The binder covers a patch where a helix, a short strand and their adjoining loops meet, a surface that mixes hydrophobic side chains with several acidic ones and an arginine. The patch belongs to a DUF2922 domain-containing protein from Clostridium, and the binder is a nanobody.

Target sequence: MKYSLILTFLTSNGERSTLTIADVRSDISPEEVAEVVAVILSENIFTTKNGDLTSFKSARFDERRSTTLEVPV

Starting nanobody: EVQLVESGGGLVQPGGSLTLSCAASGFTGSIFIMAWYRQAPGKKRELVAGVQTDGTTNYMDSVKGRFTISRDNAKNSVYLQMNSLRAEDTAVYYCAAFYLGYPPRMYWGQGTLVTVSS

Computed backbone of the complex, before any changes:
């Protein structure tokens, strides 16, 4: 299945900004996520309409599952 | 060995164009983001543009409409087309790669100088 890392940050004007990292490893650890967050904040990799990302709020790990149905006709 | 090699910098007149290129080698996995940063004398390094593996792009406001970032995933290469150049675009431009291997890490090139002057 496909796994996505969903990161929520605050921007410089106080709004929330959600970043999706697609196709991440299913075994990514909380420690590795913390390193990703640190790079995002320190290197200002993403610019938003509400300013730069200033702090981290939360992370979640999403899995997408798709099943093909056989439909008799 | 991991390397990022920039090229394409130089002297150009205001209103002119340049294309920056960067080739990444030595990576054993996918590079999540390739990006261009720049640093003018006396200023902090700033993101110019980035592009994700899936083609999603982001740009700083002052370059939107003038600069276009693209990447070739097969070659691990990123390009920055710079049009309508202004004096304030003068800086050392750095190629960067955000690698999500073990451990996740940002890799940097040595920089290429772009000078916009009449």
């Amino acid at each position: 299945m496909k796994y996505s890392l969903i990161l929520t940050f605050l921007t410089s004007n106080g709004e929330r900004s959600t970043l999706t990292i697609a196709d991440v490893r299913s075994d990514i650890s909380p420690e590795e996520v913390a390193e990703v967050v640190a790079v995002i904040l320190s290197e200002n990799i993403f610019t938003t309409k509400n300013g730069d990302l200033t702090s981290f709020k939360s992370a979640r790990f999403d899995e997408r599952r798709s099943t093909t149905l056989e439909v008799p006709v | 060995e991991v390397q990022l090699v920039e090229s394409g910098g130089g002297l150009v007149q205001p209103g002119g164009s340049l294309t920056l290129s960067c080739a990444a080698s030595g990576f054993t996995g996918s590079i999540f983001i390739m990006a261009w940063y720049r640093q003018a004398p006396g200023k902090k390094r700033e993101l110019v543009a980035g592009v994700q593996t899936d083609g999603t792009t982001n740009y700083m406001d002052s370059v939107k409409g003038r600069f276009t970032i693209s990447r070739d995933n097969a070659k691990n290469s990123v390009y920055l087309q710079m049009n309508s150049l202004r004096a304030e675009d003068t800086a050392v431009y750095y190629c960067a790669a955000f690698y999500l291997g073990y451990p996740p890490r940002m890799y940097w090139g040595q920089g290429t100088l772009v000078t916009v002057s009449s």

All structures and outcomes here are computed rather than measured, with each change in binding read from how a structure predictor rates that variant's interface. Residues are numbered sequentially along each chain, without an antibody scheme. Each trial makes one or more swaps in the best design so far, called the reference, and is compared with it.

What happens with G101N, which gives a side chain to a glycine in the binder's CDR3 loop that only grazes the target's Arg25? The variant ranks about the same, so the glycine stays. The asparagine cannot be placed reliably, which leaves no contacts to interpret.

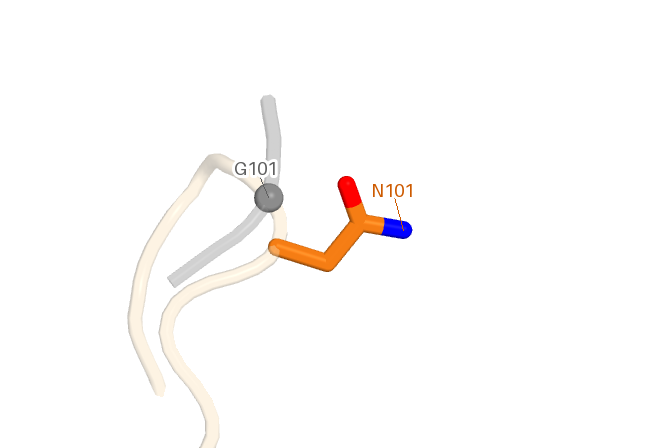
G101N, with the old side chain in gray and the new in orange; target residues, blue in the close-ups, are too distant to appear here. Dashes in these pictures mark polar contacts in a single prediction; only those that persist from model to model count as bonds in the text.

How about P104I, replacing a CDR3 proline that rests on Glu32 and Val36 of the target helix? The modelled interface improves, and this becomes the reference. Isoleucine keeps both partners and adds the target's Glu35, although binder Tyr102 eases away from Glu32. A somewhat longer aliphatic side chain probably covers this face of the helix more fully.

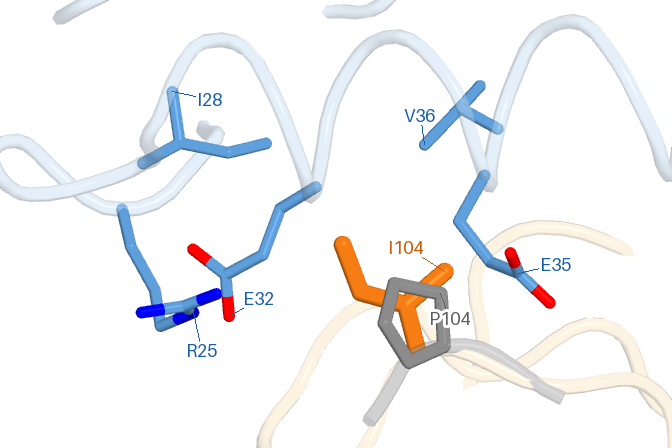
P104I beside target Glu32, Glu35 and Val36.

That CDR3 tyrosine now only brushes the target's Glu32, so what does Y102R do? It is predicted to boost binding and is carried forward. Arginine forms salt bridges with target Asp27 and Glu32, which plausibly outweigh the cost of lying against the like-charged Arg25. Elsewhere, binder Phe32 gains contact with target Leu19, and binder Phe98 with target Ile40.

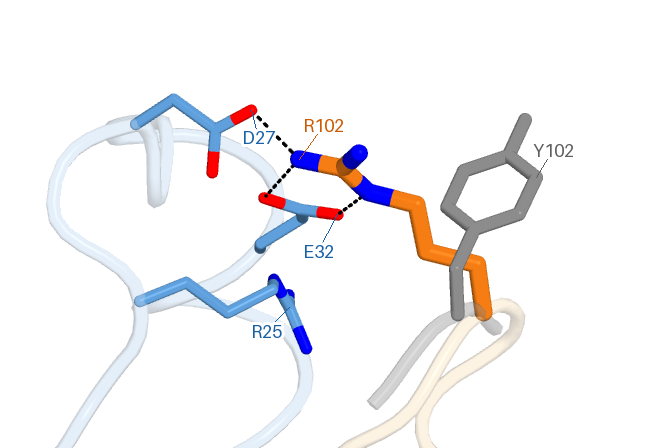
Y102R with target Arg25, Asp27 and Glu32.

What follows from M106N, where the CDR3 methionine lies against the target's Glu43 and Ile45? The design ranks far worse, and the reference stands. With no dependable placement for the asparagine, we can only infer that a short polar amide is a poor substitute for a long nonpolar chain.

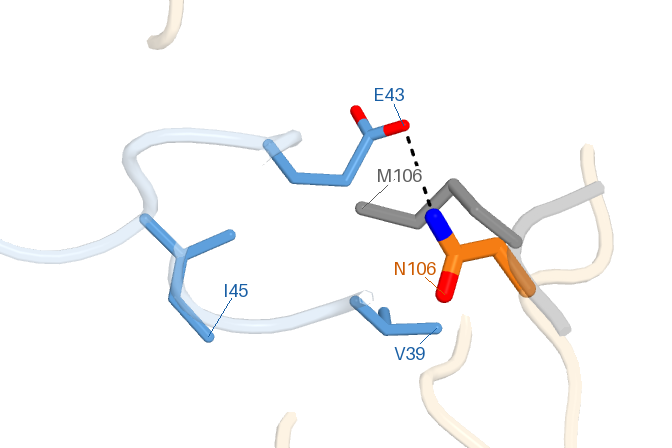
M106N near target Val39, Glu43 and Ile45.

How does the target helix respond to I104W, given that the binder's isoleucine touches its Glu32, Glu35 and Val36? The modelled interface deteriorates sharply, so isoleucine remains. Tryptophan keeps Val36 but otherwise turns to target Leu5, Val24 and Ile28. Binder Leu100 loses its backbone hydrogen bond to target Arg25, and binder Arg102 its salt bridge to Glu32. The bulky ring seems to win its hydrophobic contacts by disturbing the rest of the loop.

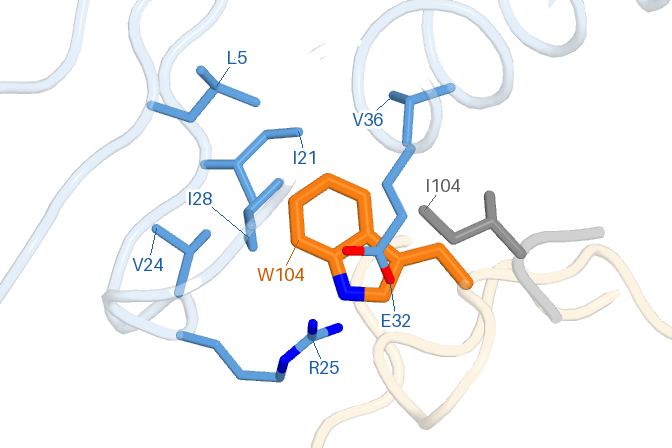
I104W among target Leu5, Val24, Ile28 and Val36.

What should we expect from F98L+I104A? In CDR3, Phe98 sits on the target's Val36, Val39, Ile40 and Ile45, while Ile104 covers Glu32, Glu35 and Val36. This variant is expected to be a much weaker binder and is set aside. Leucine retains only Val39 and Ile40, and alanine only Val36, though binder Gln52 and Leu100 pick up target Phe46 and Val36, respectively. Thinner packing over the helix is the likely cause, but this trial cannot divide the blame between the swaps.

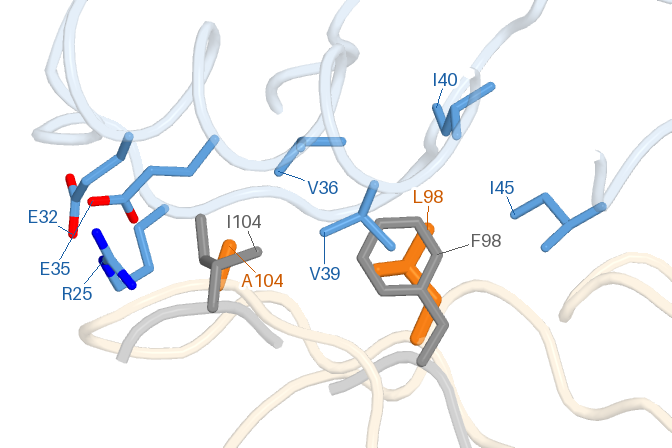
F98L+I104A with target Glu32, Glu35, Val36, Val39, Ile40 and Ile45.

And R102I+I104Y, which replaces both the arginine bridging to target Asp27 and Glu32 and the isoleucine on the target helix? The pair ranks far worse, and neither swap is kept. Ile102 meets target Ile28 and Glu32, and Tyr104 meets Val39. The salt bridges are gone, as are the hydrogen bonds from binder Asn58 to target Ile45 and from binder Leu100 to target Arg25. Lost charge, added bulk or both could be responsible.

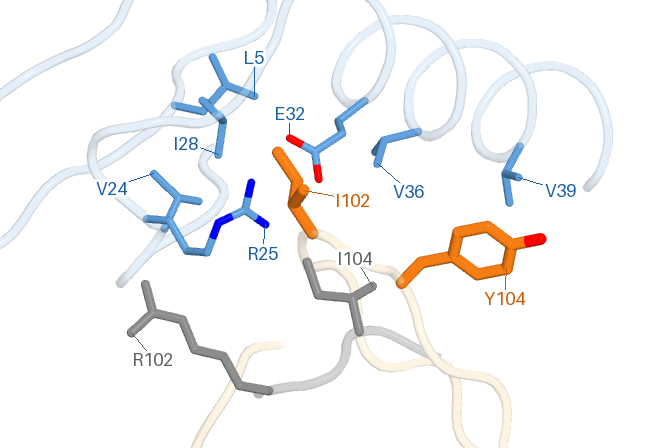
R102I+I104Y, with the old binder laid onto the new pose, near target Arg25, Ile28, Glu32 and Val39.

Over in CDR1, what comes of S30M, at a serine with no lasting contact with the target? The design ranks better and takes over as the reference. Methionine lightly touches the target's Ile21, Ala22 and Asp23, while binder Phe32 loses its packing against target Phe46. Extra reach toward the end of the strand may help, but such faint contacts do not really explain the gain.

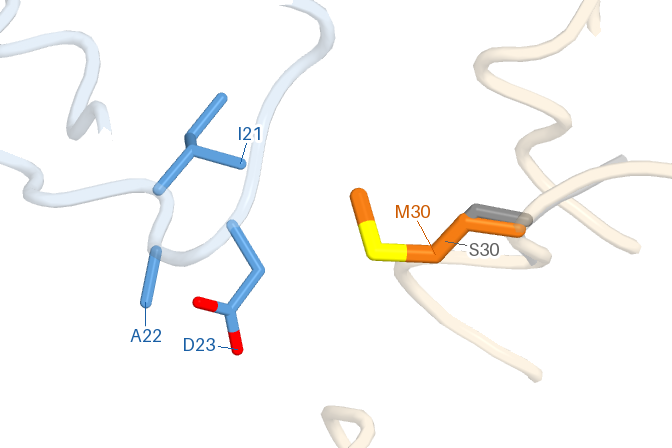
S30M beside target Ile21, Ala22 and Asp23.

What if M106E puts a charge where the binder's methionine now spans target Val39, Glu43 and Ile45? The swap is predicted to diminish binding greatly and is dropped. The glutamate's position is uncertain, but an acid would presumably be unwelcome beside Glu43 and two hydrophobic side chains.

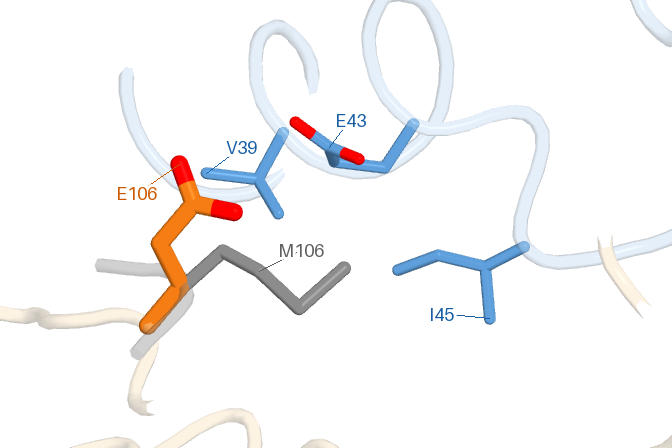
M106E near target Val39, Glu43 and Ile45.

How does L100Q fare, when this CDR3 leucine leans on the target's Ile21 and hydrogen bonds through its backbone to Arg25? Predicted binding is essentially unchanged, and leucine stays. Glutamine keeps that bond, adds hydrogen bonds to the backbone of target Asp23 and Arg25, and lies against Val24 and Arg25. Other contacts shift both ways: binder Phe32, for instance, trades target Leu19 for Val24 and Val36, while binder Ile104 loses target Glu35. The gains and losses appear to cancel.

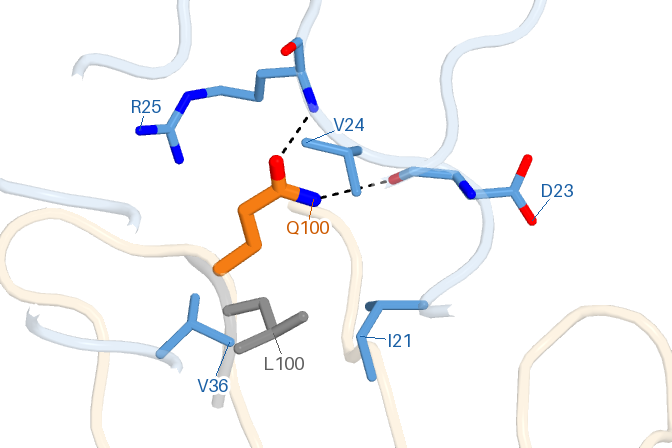
L100Q with target Ile21, Asp23, Val24 and Arg25.

What do two conservative swaps, I33V+R105K, amount to? Ile33 in CDR1 contacts the target's Ile45 and Phe46, whereas Arg105 in CDR3 has no steady partner. The result is expected to be a stronger binder, and both swaps enter the reference. Valine holds the same partners, lysine skims target Val39, and binder Gln52 settles against Phe46. A subtly closer fit around that target loop is possible, though neither swap can be credited alone.

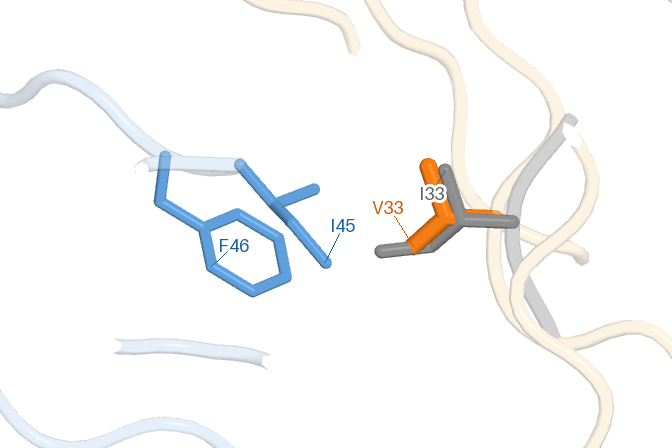
I33V against target Ile45 and Phe46.

Where does M30A+Q52I lead, with binder Met30 grazing the target from Ile21 to Val24 and Gln52 of CDR2 resting on target Phe46? The modelled interface deteriorates, so the reference is unchanged. Isoleucine still meets Phe46, but alanine makes no steady contact. Binder Phe32 also loses target Leu19, binder Val33 loses Phe46, and the backbone of binder Gly101 gives up a hydrogen bond to target Arg25. Either swap might have loosened this neighboring packing.

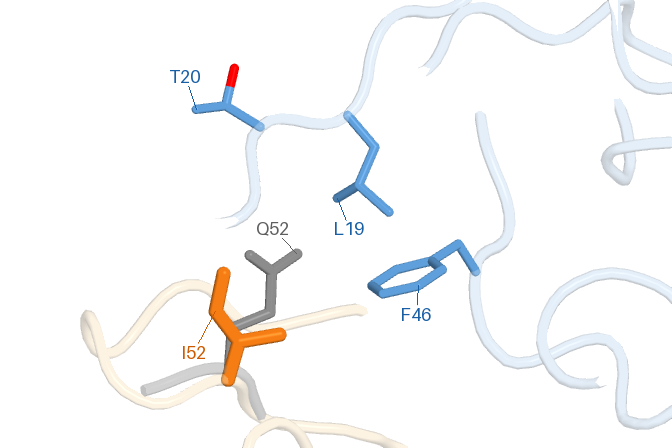
Q52I with target Leu19, Thr20 and Phe46.

What about M106V, a nonpolar replacement for the methionine lying across target Val39, Glu43 and Ile45? It ranks far worse, and methionine is retained. Valine scarcely reaches those residues, and the bond from binder Gly101 to target Arg25 disappears. Taken with asparagine and glutamate, this suggests that the site needs length and nonpolar character together.

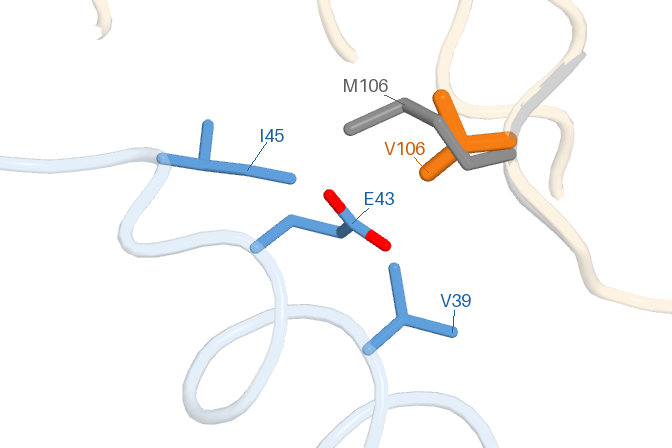
M106V near target Val39, Glu43 and Ile45.

How does L100V compare with the binder's leucine, which touches target Ile21 and makes a backbone hydrogen bond to Arg25? This swap is predicted to diminish binding and is not adopted. Valine keeps Ile21, but neither it nor binder Gly101 bonds to Arg25. New contacts from binder Met30 to target Asp23 and from binder Arg102 to the backbone of target Asp27 evidently do not compensate. Since glutamine is tolerated, the trouble may be valine's shortness or its branching next to the backbone.

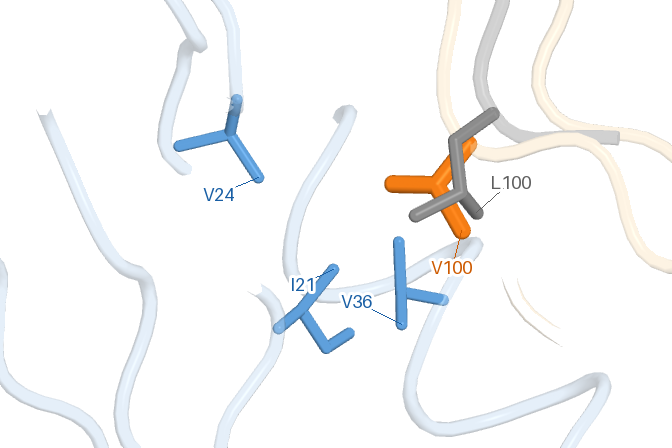
L100V beside target Ile21, Val24 and Val36.

What does I104A do alone, replacing the binder's isoleucine over target Glu32, Glu35 and Val36? The variant is expected to be a weaker binder, so isoleucine stays. Alanine touches Glu35 and Val36 and makes a backbone hydrogen bond to Glu35, while binder Arg102 takes up packing on Glu32 and binder Gly101 loses its bond to target Arg25. A methyl group probably fills too little space. The drop is smaller than with F98L+I104A, hinting that Phe98 matters too, although the references differ.

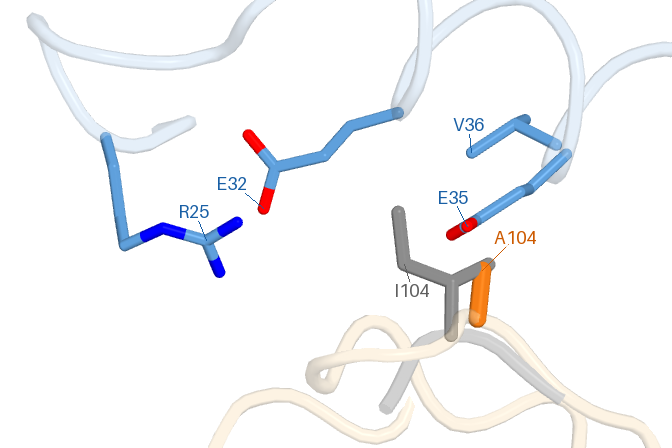
I104A with target Arg25, Glu32, Glu35 and Val36.

Back in CDR1, what is the effect of F32M, where the ring contacts the target's Leu19, Ile21 and Phe46? The design ranks worse and is left behind. Methionine holds Ile21 and Phe46 but misses Leu19, suggesting that a slender chain cannot cover as much of this patch as a broad ring.

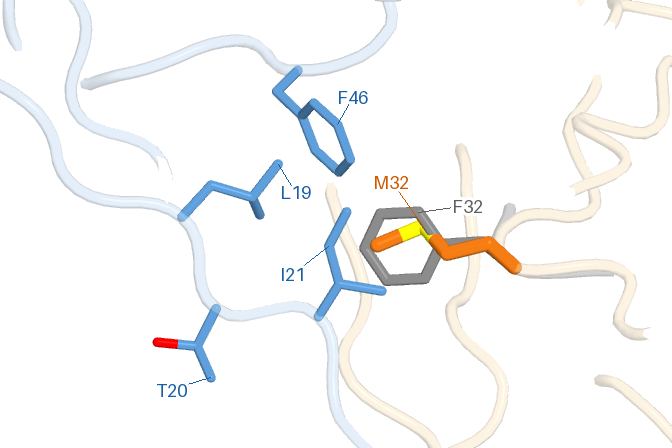
F32M among target Leu19, Ile21 and Phe46.

And what does F32V do in place of that same ring on target Leu19, Ile21 and Phe46? The modelled interface deteriorates severely, and phenylalanine is kept. Valine reaches only Ile21. Binder Gln52 now hydrogen bonds to the backbone of target Thr20 and Ala22, and binder Thr53 to target Asp23, but the binder's Gln52, Leu100 and Gly101 let go of target Phe46, Ile21 and Arg25, respectively. The new polar contacts apparently cannot replace the lost hydrophobic packing.

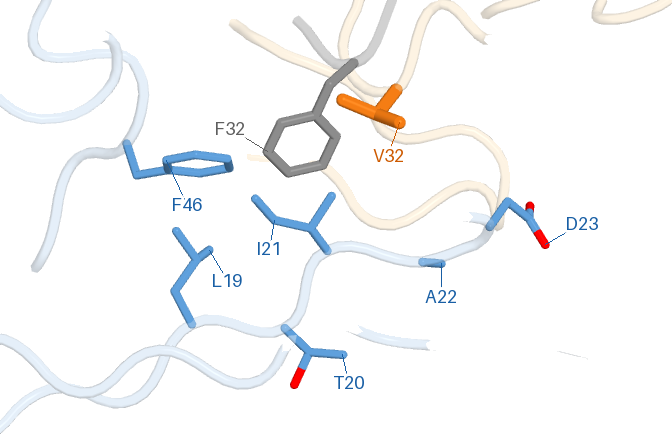
F32V with target Leu19, Thr20, Ile21, Ala22, Asp23 and Phe46.

The best design overall carries S30M+I33V+Y102R+P104I+R105K. It ranks far better than the start, and its interface is predicted with confidence.

Final nanobody: EVQLVESGGGLVQPGGSLTLSCAASGFTGMIFVMAWYRQAPGKKRELVAGVQTDGTTNYMDSVKGRFTISRDNAKNSVYLQMNSLRAEDTAVYYCAAFYLGRPIKMYWGQGTLVTVSS

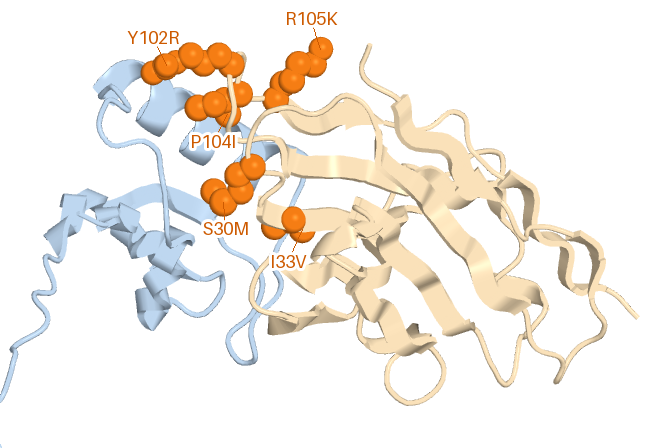
The whole final complex, with the target in pale blue, the binder in pale orange and the side chains that differ from the start as orange spheres.

So what does this target want from a binder? The predictions favor hydrophobic side chains matched in size to their sites. Binder position 32 does best with an aromatic ring across target Leu19, Ile21 and Phe46, and position 98 probably needs its ring on the helix. Position 104 suits a medium aliphatic chain, and 106 a long nonpolar one over target Val39, Glu43 and Ile45. At binder position 102 they favor arginine, facing target Asp27 and Glu32, and at 100 leucine or glutamine, both of which preserve the backbone bond to target Arg25. Binder Met30 and the Val33 and Lys105 pair are favored for less certain reasons. The binder's Tyr37 and Arg45 hold target Glu43, and its Leu47 and Asn58 hold target Ile45, though no trial tests them.

The predictions argue against shrinking binder positions 32, 100 or 104, putting a large ring at 104, and placing a short, polar or acidic residue at 106. New contacts are best weighed against those they displace, since in these models extra hydrogen bonds do not by themselves make a better interface.